The target is dihydroorotate dehydrogenase from Alphaproteobacteria.

Target sequence: MRIEKLAGFVASQAPANAPVYKICDAALWREAEAAGRFTGAEIDIKDGYIHFSTATQAKETARRHFNGREGLVFVAIDTSKLNMVWEPSRGGDLFPHLYDALPVETAISITPMHPDADGTPVPVGGFPAS

Starting minibinder sequence: QLSEAERIFRAALRRIRELLRQGDYDPREVRKAIHRGKKGLFREMREAESPEEYREVERFIRMLLAILFRVPPSEDEYP

Predicted starting complex, target first:
């Protein structure tokens, strides 16, 4: 693969407009609120960037990685002032990643989650529409 | 003289090229090299002190992202 041929390709563009979502321990988010910034859950720290989901990705993320878990919050994030990077991952789809600490004031809403009958955590009021 | 951003980029690219020379390379290792390089480059971008420095770092980030689009994507991987 020739690296020079790749230099003109622009792939960092965010899909326009919609919030992105973080699923994490409520206790961890409360710590972030006290600090003014969220530096990441364990996997975010390990990978070197904060993982998020779109509205349409969030349910599958909850099912795959948070099955049966209590004590979670679903945090909607306004990305308008963030340098969000959209990168290919699960299924070849683009996922939102942040290579910085997340200012807590970007949170639009913080919603408790509870497992449904299949064990999938669901935010109170349901997952947002696509 | 090489900037820190260029050193980070060259190290990432060297590792990627090494991995790609393997006949049946592991795409996970290529993705890891890309993400590690980008982590360092985003740090450099936040620390940039001039528009020229910022654009240089941005160019390197875009090059690594372009490579990421050509590597087989992860089958799973986001808590």
């Amino acid at each position: 693969m020739r690296i020079e041929k790749l230099a003109g390709f622009v792939a960092s563009q965010a899909p326009a407009n919609a919030p992105v979502y973080k699923i994490c321990d409520a206790a961890l988010w409360r710590e972030a609120e006290a600090a003014g910034r969220f530096t990441g859950a364990e996997i975010d720290i390990k990978d070197g960037y904060i993982h998020f989901s779109t509205a349409t990705q969030a349910k599958e993320t909850a099912r795959r990685h948070f099955n049966g878990r209590e004590g979670l919050v679903f945090v909607a994030i306004d990305t308008s002032k963030l340098n969000m990077v959209w990168e290919p991952s699960r299924g070849g789809d683009l996922f939102p990643h942040l290579y910085d600490a997340l200012p807590v004031e970007t949170a639009i809403s913080i919603t408790p989650m509870h497992p449904d009958a299949d064990g999938t955590p669901v935010p109170v009021g349901g997952f947002p529409a696509s | 003289q090489l900037s820190e951003a260029e050193r980070i980029f060259r190290a990432a690219l060297r590792r990627i090229r090494e991995l790609l020379r393997q006949g049946d390379y592991d795409p996970r290792e290529v993705r890891k090299a890309i993400h590690r390089g980008k982590k360092g480059l985003f740090r450099e971008m936040r620390e940039a002190e001039s528009p020229e420095e910022y654009r240089e770092v941005e160019r390197f980030i875009r090059m690594l992202l372009a490579i990421l689009f050509r590597v087989p994507p992860s089958e799973d991987e986001y808590p």

All structures and binding effects described here come from computer prediction, not laboratory measurement.

## Y78F

Problem: Would ordering Y78F give me a better predicted binder than I have now?

Solution: Yes, a far better one, which becomes the parent sequence. Tyr78, in the binder's tail loop, rests against target His51, whereas phenylalanine also reaches Ile43, His65 and Phe66. Losing the hydroxyl probably suits these largely nonpolar surroundings, though the binder also shifts and trades contacts elsewhere.

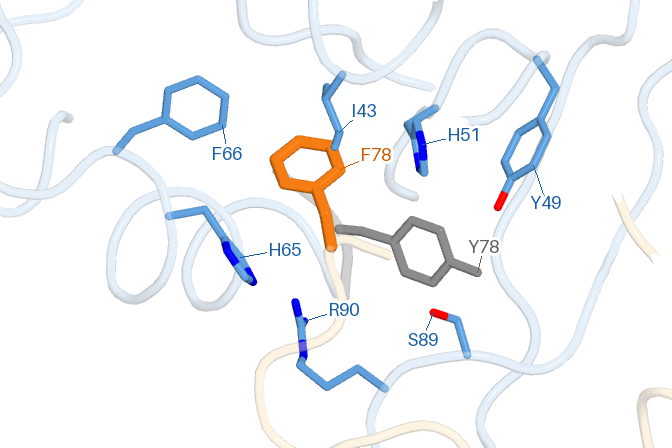
Y78F near target Ile43, His51, His65 and Phe66, with the old side chain gray, the new one orange and target residues blue. Dashes in these pictures mark polar contacts in a single prediction; the text goes by what most predictions agree on, which may be fewer bonds.

## F69M

Problem: Is the F69M variant's predicted binding stronger or weaker?

Solution: Weaker. Phe69, in the binder's third helix, lies against target Pro88 and Leu94. Methionine keeps Pro88 but exchanges Leu94 for Ser89 and Arg90, and the shifted binder loses hydrogen bonds to Pro88 and Ser89. A flexible chain may fill this spot less well than a ring.

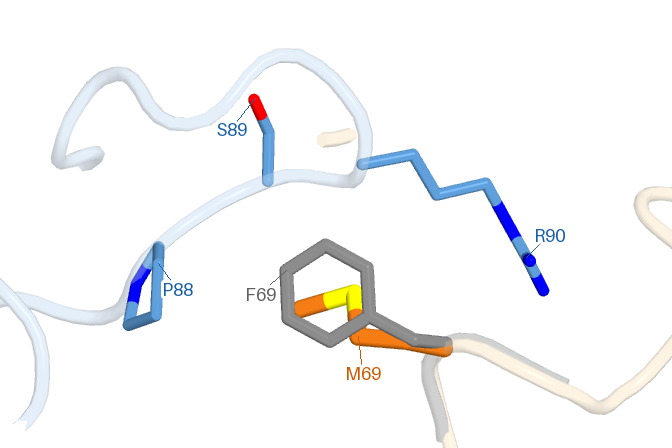
F69M near target Pro88, Ser89 and Arg90, with the old binder laid onto the new pose.

## E77P

Problem: Should E77P be considered a predicted gain-of-binding variant?

Solution: No, it loses heavily. Glu77, in the binder's tail, hydrogen-bonds to target Ser89, while the proline variant cannot be placed reliably. Proline may restrict the loop's shape, but the contacts do not establish a cause.

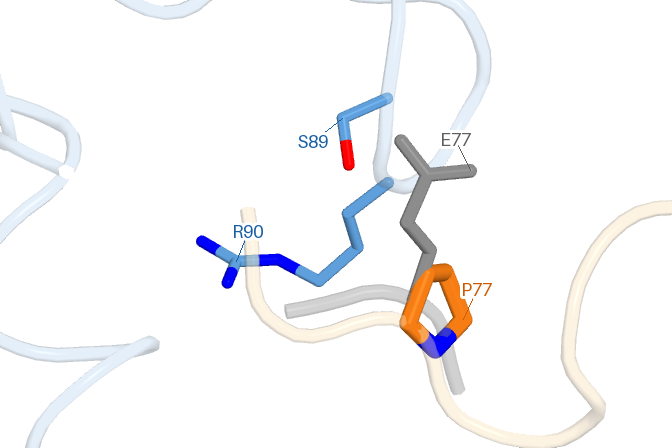
E77P near target Ser89 and Arg90.

## K38M

Problem: Would K38M give me a better predicted binder?

Solution: Yes, a far better one, and it becomes the parent sequence. Lys38, in the binder's second helix, forms a salt bridge with target Glu87 and touches Tyr99. Methionine keeps only Tyr99. The binder shifts, its His35 switches its hydrogen bond from Tyr99 to Glu87, and its Ile61 and Leu65 gain contact with target Phe9 and Val85, respectively. An uncharged chain beside the aromatic ring may be worth more than the salt bridge.

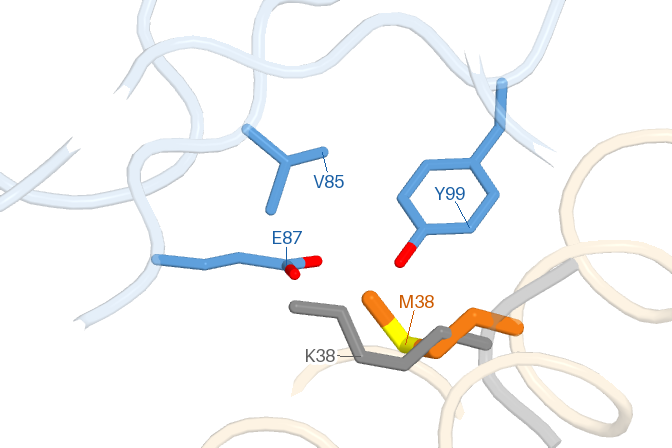
K38M near target Val85, Glu87 and Tyr99.

## E77W

Problem: Is modelled binding stronger or weaker with E77W?

Solution: Neither; about equal, so the parent sequence stays. Binder Glu77 now hydrogen-bonds to target His51, Ser89 and His97, and through its backbone to His65 and Arg90. Tryptophan merely leans on Ser89. Those bonds appear replaceable, perhaps offset by new contacts elsewhere, including binder Leu68 with target Pro88.

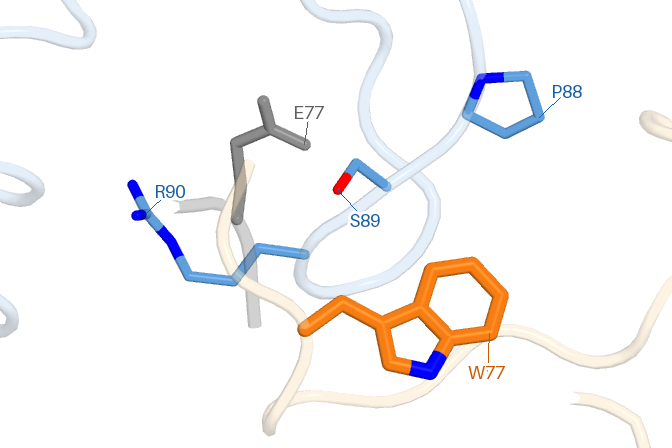
E77W near target Pro88, Ser89 and Arg90, with the old binder laid onto the new pose.

## F69G

Problem: Does F69G count as a gain-of-binding variant in the predictions?

Solution: No, the loss is large. Binder Phe69 covers target Pro88 and Leu94, but glycine only grazes Pro88. Removing the side chain probably leaves this hydrophobic patch bare and may loosen the helix.

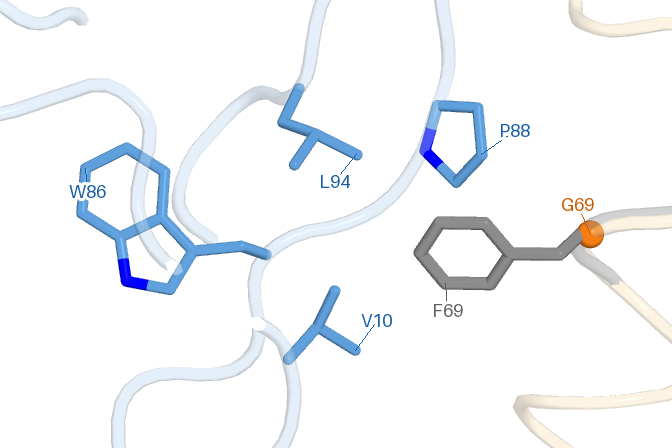
F69G near target Val10, Trp86, Pro88 and Leu94.

## P79R

Problem: Should I expect a better binder from ordering P79R?

Solution: No, expect a far worse one. Pro79 ends the binder's tail, nestling against target His65 and Phe66 with a backbone hydrogen bond to Lys22. With arginine, no dependable binding position emerges. A long, charged chain may fit poorly where a compact ring sits.

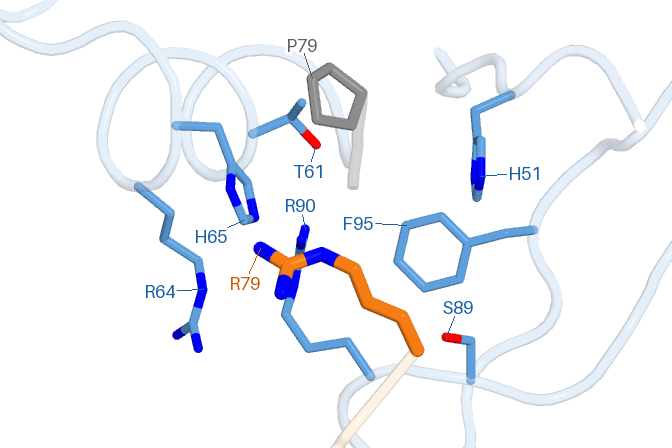
P79R near target His51, Arg64, His65, Arg90 and Phe95, with the variant laid onto the earlier design's pose.

## I61M

Problem: Which word fits I61M's predicted binding, stronger or weaker?

Solution: Neither; about equal, and the mutation is not kept. Ile61, in the binder's third helix, meets target Phe9, which methionine hardly reaches. Other contacts come and go, so this one may contribute little.

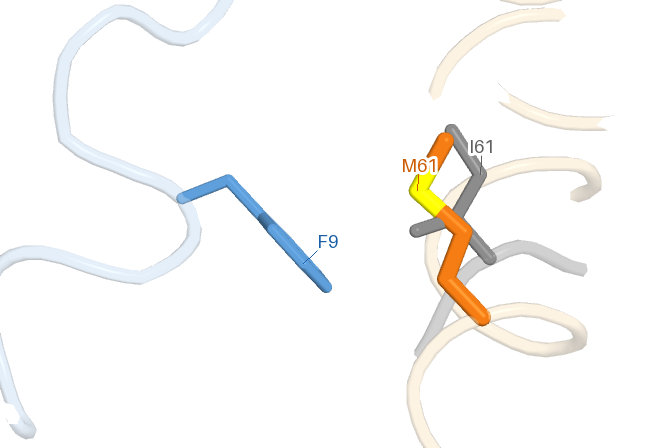
I61M near target Phe9.

## R46K

Problem: Is R46K predicted to be a gain-of-binding variant?

Solution: No, it loses binding. Arg46, in the binder's second helix, forms a salt bridge with target Asp100 and a hydrogen bond to the Tyr99 backbone. Lysine keeps the bridge but drops the hydrogen bond, suggesting that arginine's broad, branched tip matters beyond its charge.

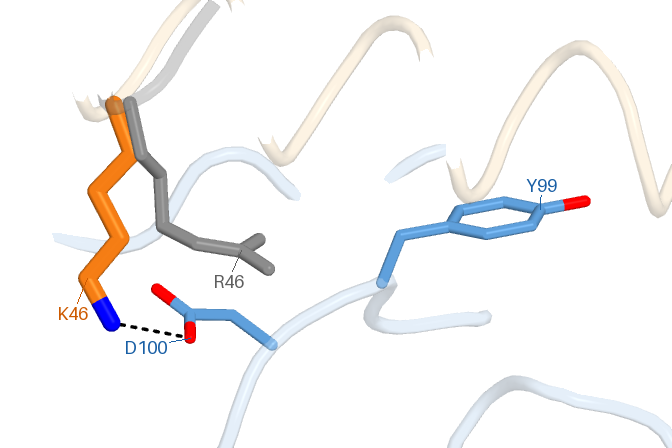
R46K near target Tyr99 and Asp100.

## D76E

Problem: Would ordering D76E get me a better predicted binder?

Solution: No, an equivalent one, so the parent sequence stays. Asp76, in the binder's tail, forms salt bridges with target Arg64 and Arg90 and hydrogen bonds with His65 and Ser89. Glutamate keeps all but the Arg90 bridge and lies closer against His65. Either acid seems to suit this basic patch.

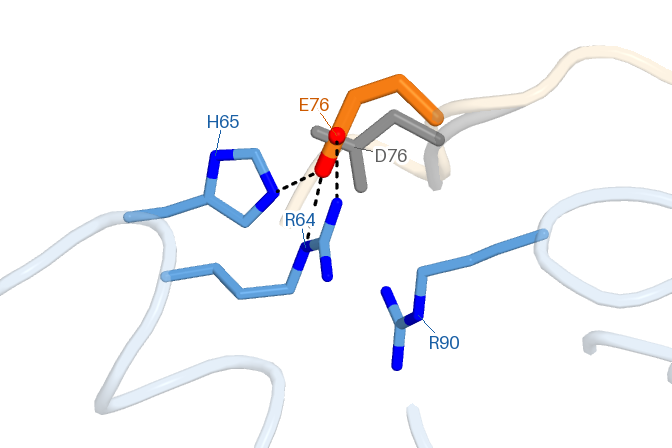
D76E near target Arg64, His65 and Arg90.

## R62Q

Problem: Is the R62Q variant's computed binding stronger or weaker?

Solution: Neither; about equal, and it is set aside. Arginine and glutamine both lie against target Phe9 from the binder's third helix, so the charge appears unnecessary. A new contact between binder Phe42 and target Leu6 brings no clear benefit.

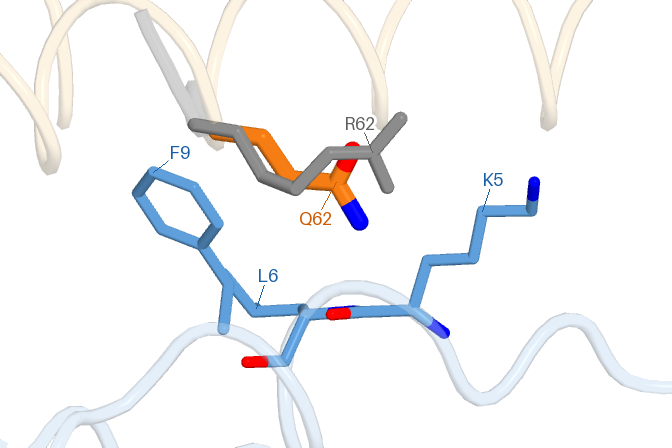
R62Q near target Lys5, Leu6 and Phe9.

## H35M

Problem: Should H35M be considered a predicted gain-of-binding variant?

Solution: No, it suffers a large loss. His35, in the binder's second helix, rests on target Tyr49 and hydrogen-bonds to Glu87. The methionine variant's placement is uncertain. The site may need histidine's combination of a flat ring and polar nitrogens.

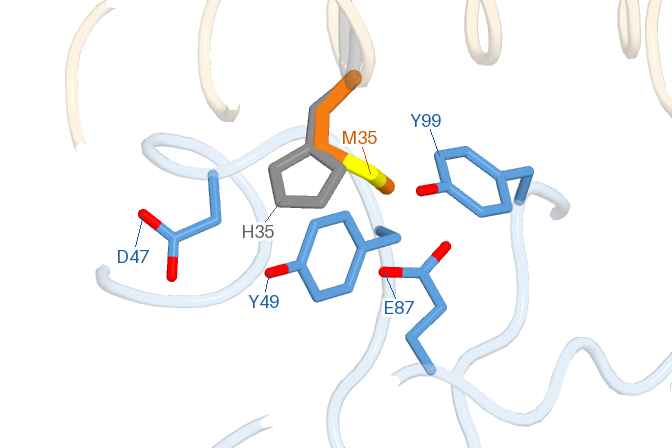
H35M near target Asp47, Tyr49, Glu87 and Tyr99, with the variant laid onto the earlier design's pose.

## F69I

Problem: Would F69I give me a better binder, according to the predictions?

Solution: No, a worse one. Binder Phe69 spans target Pro88 and Leu94, while isoleucine holds no consistent target contact. A backbone hydrogen bond between binder Ser74 and target Arg90 also disappears. Together with methionine and glycine, this suggests that the ring's reach and shape matter beyond hydrophobicity.

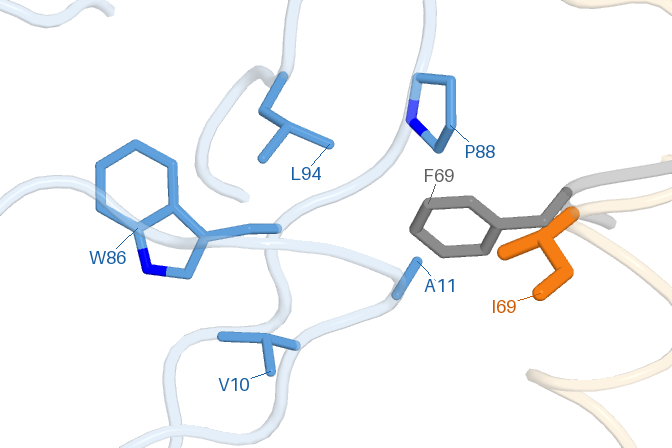
F69I near target Val10, Ala11, Trp86, Pro88 and Leu94.

## Y54I

Problem: Does Y54I make predicted binding stronger or weaker?

Solution: Neither; about equal, so the parent sequence stays. Tyr54, in the binder's third helix, touches target Ile3. Isoleucine touches Met1 instead, and binder Ile61 leaves target Phe9. The target's N-terminal end seems to accept either shape.

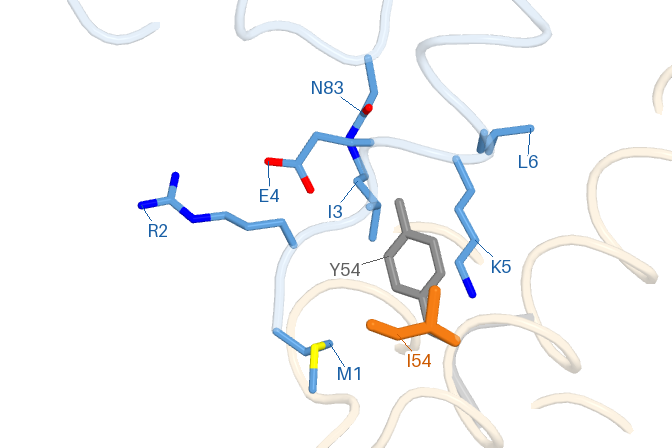
Y54I near target Met1, Ile3, Leu6 and Asn83.

## F42H

Problem: Does F42H count as a gain-of-binding variant in the model?

Solution: Yes, it gains binding and becomes the parent sequence. Phe42, in the binder's second helix, contacts target Val85 and Tyr99. Histidine keeps Tyr99 and exchanges Val85 for a hydrogen bond to Asn83, so a polar ring plausibly fits better. The binder also shifts: its Arg31 regains a hydrogen bond to the target's Pro88 backbone, and its His35 switches from Glu87 back to Tyr99.

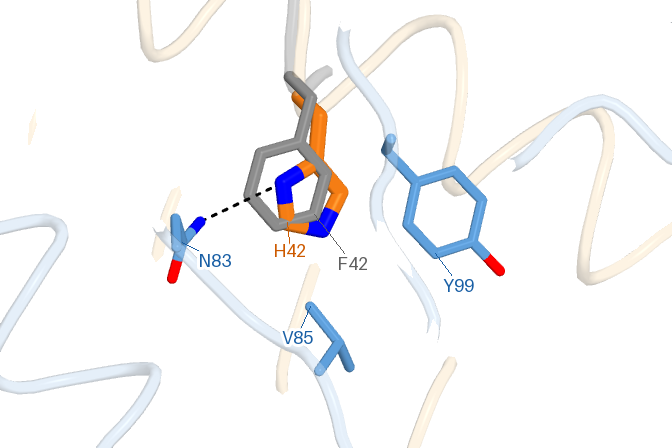
F42H near target Asn83, Val85 and Tyr99.

## M45K

Problem: Would ordering M45K give me a better predicted binder?

Solution: No, an equivalent one, and it is not kept. Met45, in the binder's second helix, touches target Leu6, while lysine only brushes Asn83. The hydrophobic contact appears dispensable.

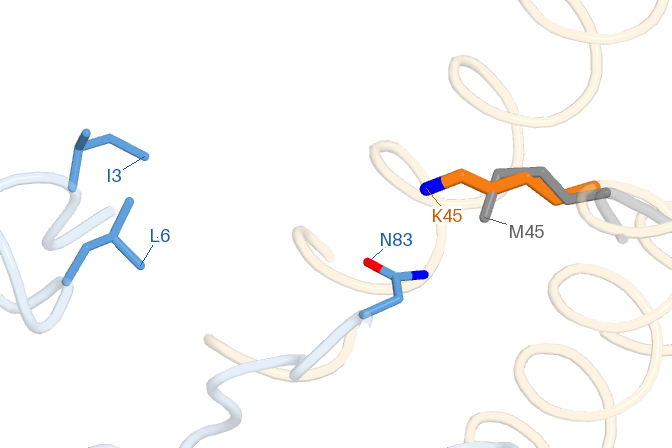
M45K near target Ile3, Leu6 and Asn83.

## F60Y

Problem: Is F60Y's modelled binding stronger or weaker?

Solution: Neither; about equal, leaving the parent sequence unchanged. Neither ring at this position in the binder's third helix stays in contact with the target, which probably explains why the added hydroxyl matters little.

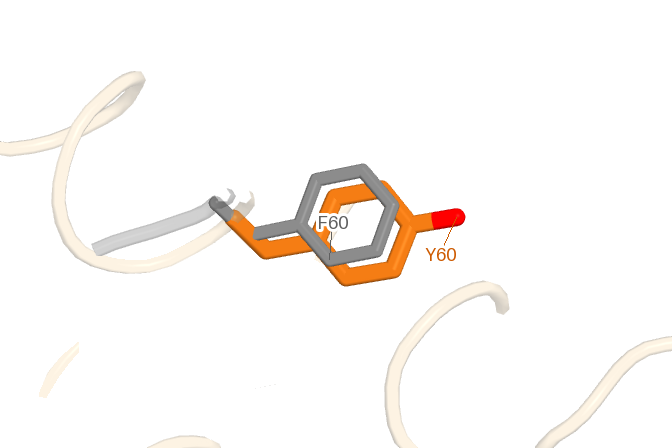
F60Y, with no target residue close enough to be drawn.

## E77L

Problem: Should E77L be considered a predicted gain-of-binding variant?

Solution: No, it loses heavily. Binder Glu77 touches and hydrogen-bonds to target Ser89, whereas the leucine variant has no trustworthy placement. Tryptophan also gives up that bond yet is tolerated in an earlier parent sequence, so the contacts do not explain this result.

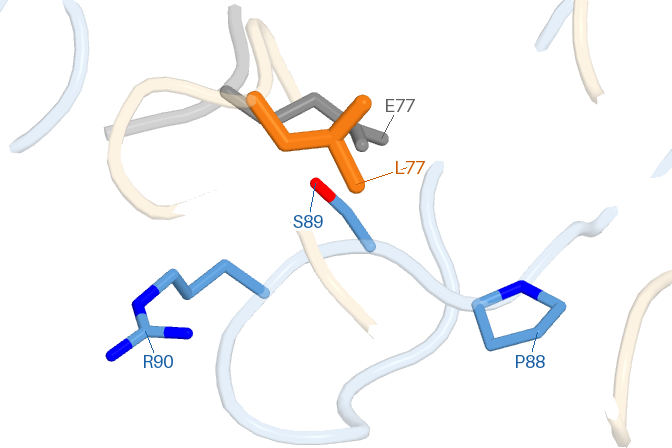
E77L near target Pro88, Ser89 and Arg90.

## What the target wants

The best design carries Y78F, K38M and F42H. It is predicted to bind far better than the starting design, with a confidently modelled interface.

Final sequence: QLSEAERIFRAALRRIRELLRQGDYDPREVRKAIHRGMKGLHREMREAESPEEYREVERFIRMLLAILFRVPPSEDEFP

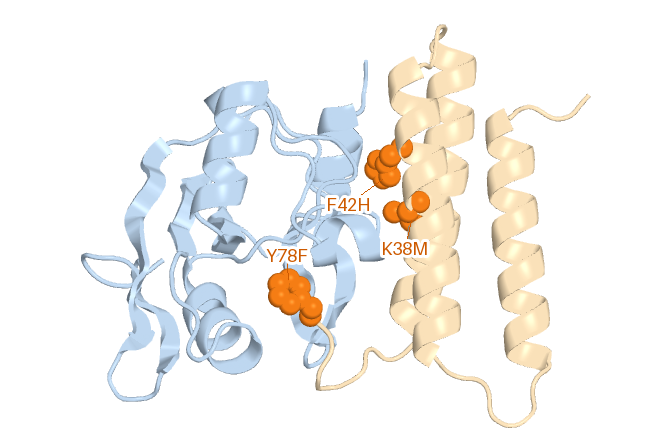
The final complex, with the target pale blue, the binder pale orange and side chains that differ from the start shown as orange spheres.

Around target Tyr99, the predictions favor the binder's uncharged Met38, the polar rings of His35 and His42, and Arg46, which also pairs with target Asp100. They favor phenylalanine at binder position 69, over target Pro88 and Leu94, and at position 78, among target Ile43, His51, His65 and Phe66, followed by compact Pro79.

Binder positions 45, 54, 60, 61, 62 and 76 tolerate the mutations tried, as position 77 does tryptophan. The predictions argue against methionine at 35, lysine at 38 or 46, methionine, isoleucine or glycine at 69, proline or leucine at 77, tyrosine at 78 and arginine at 79.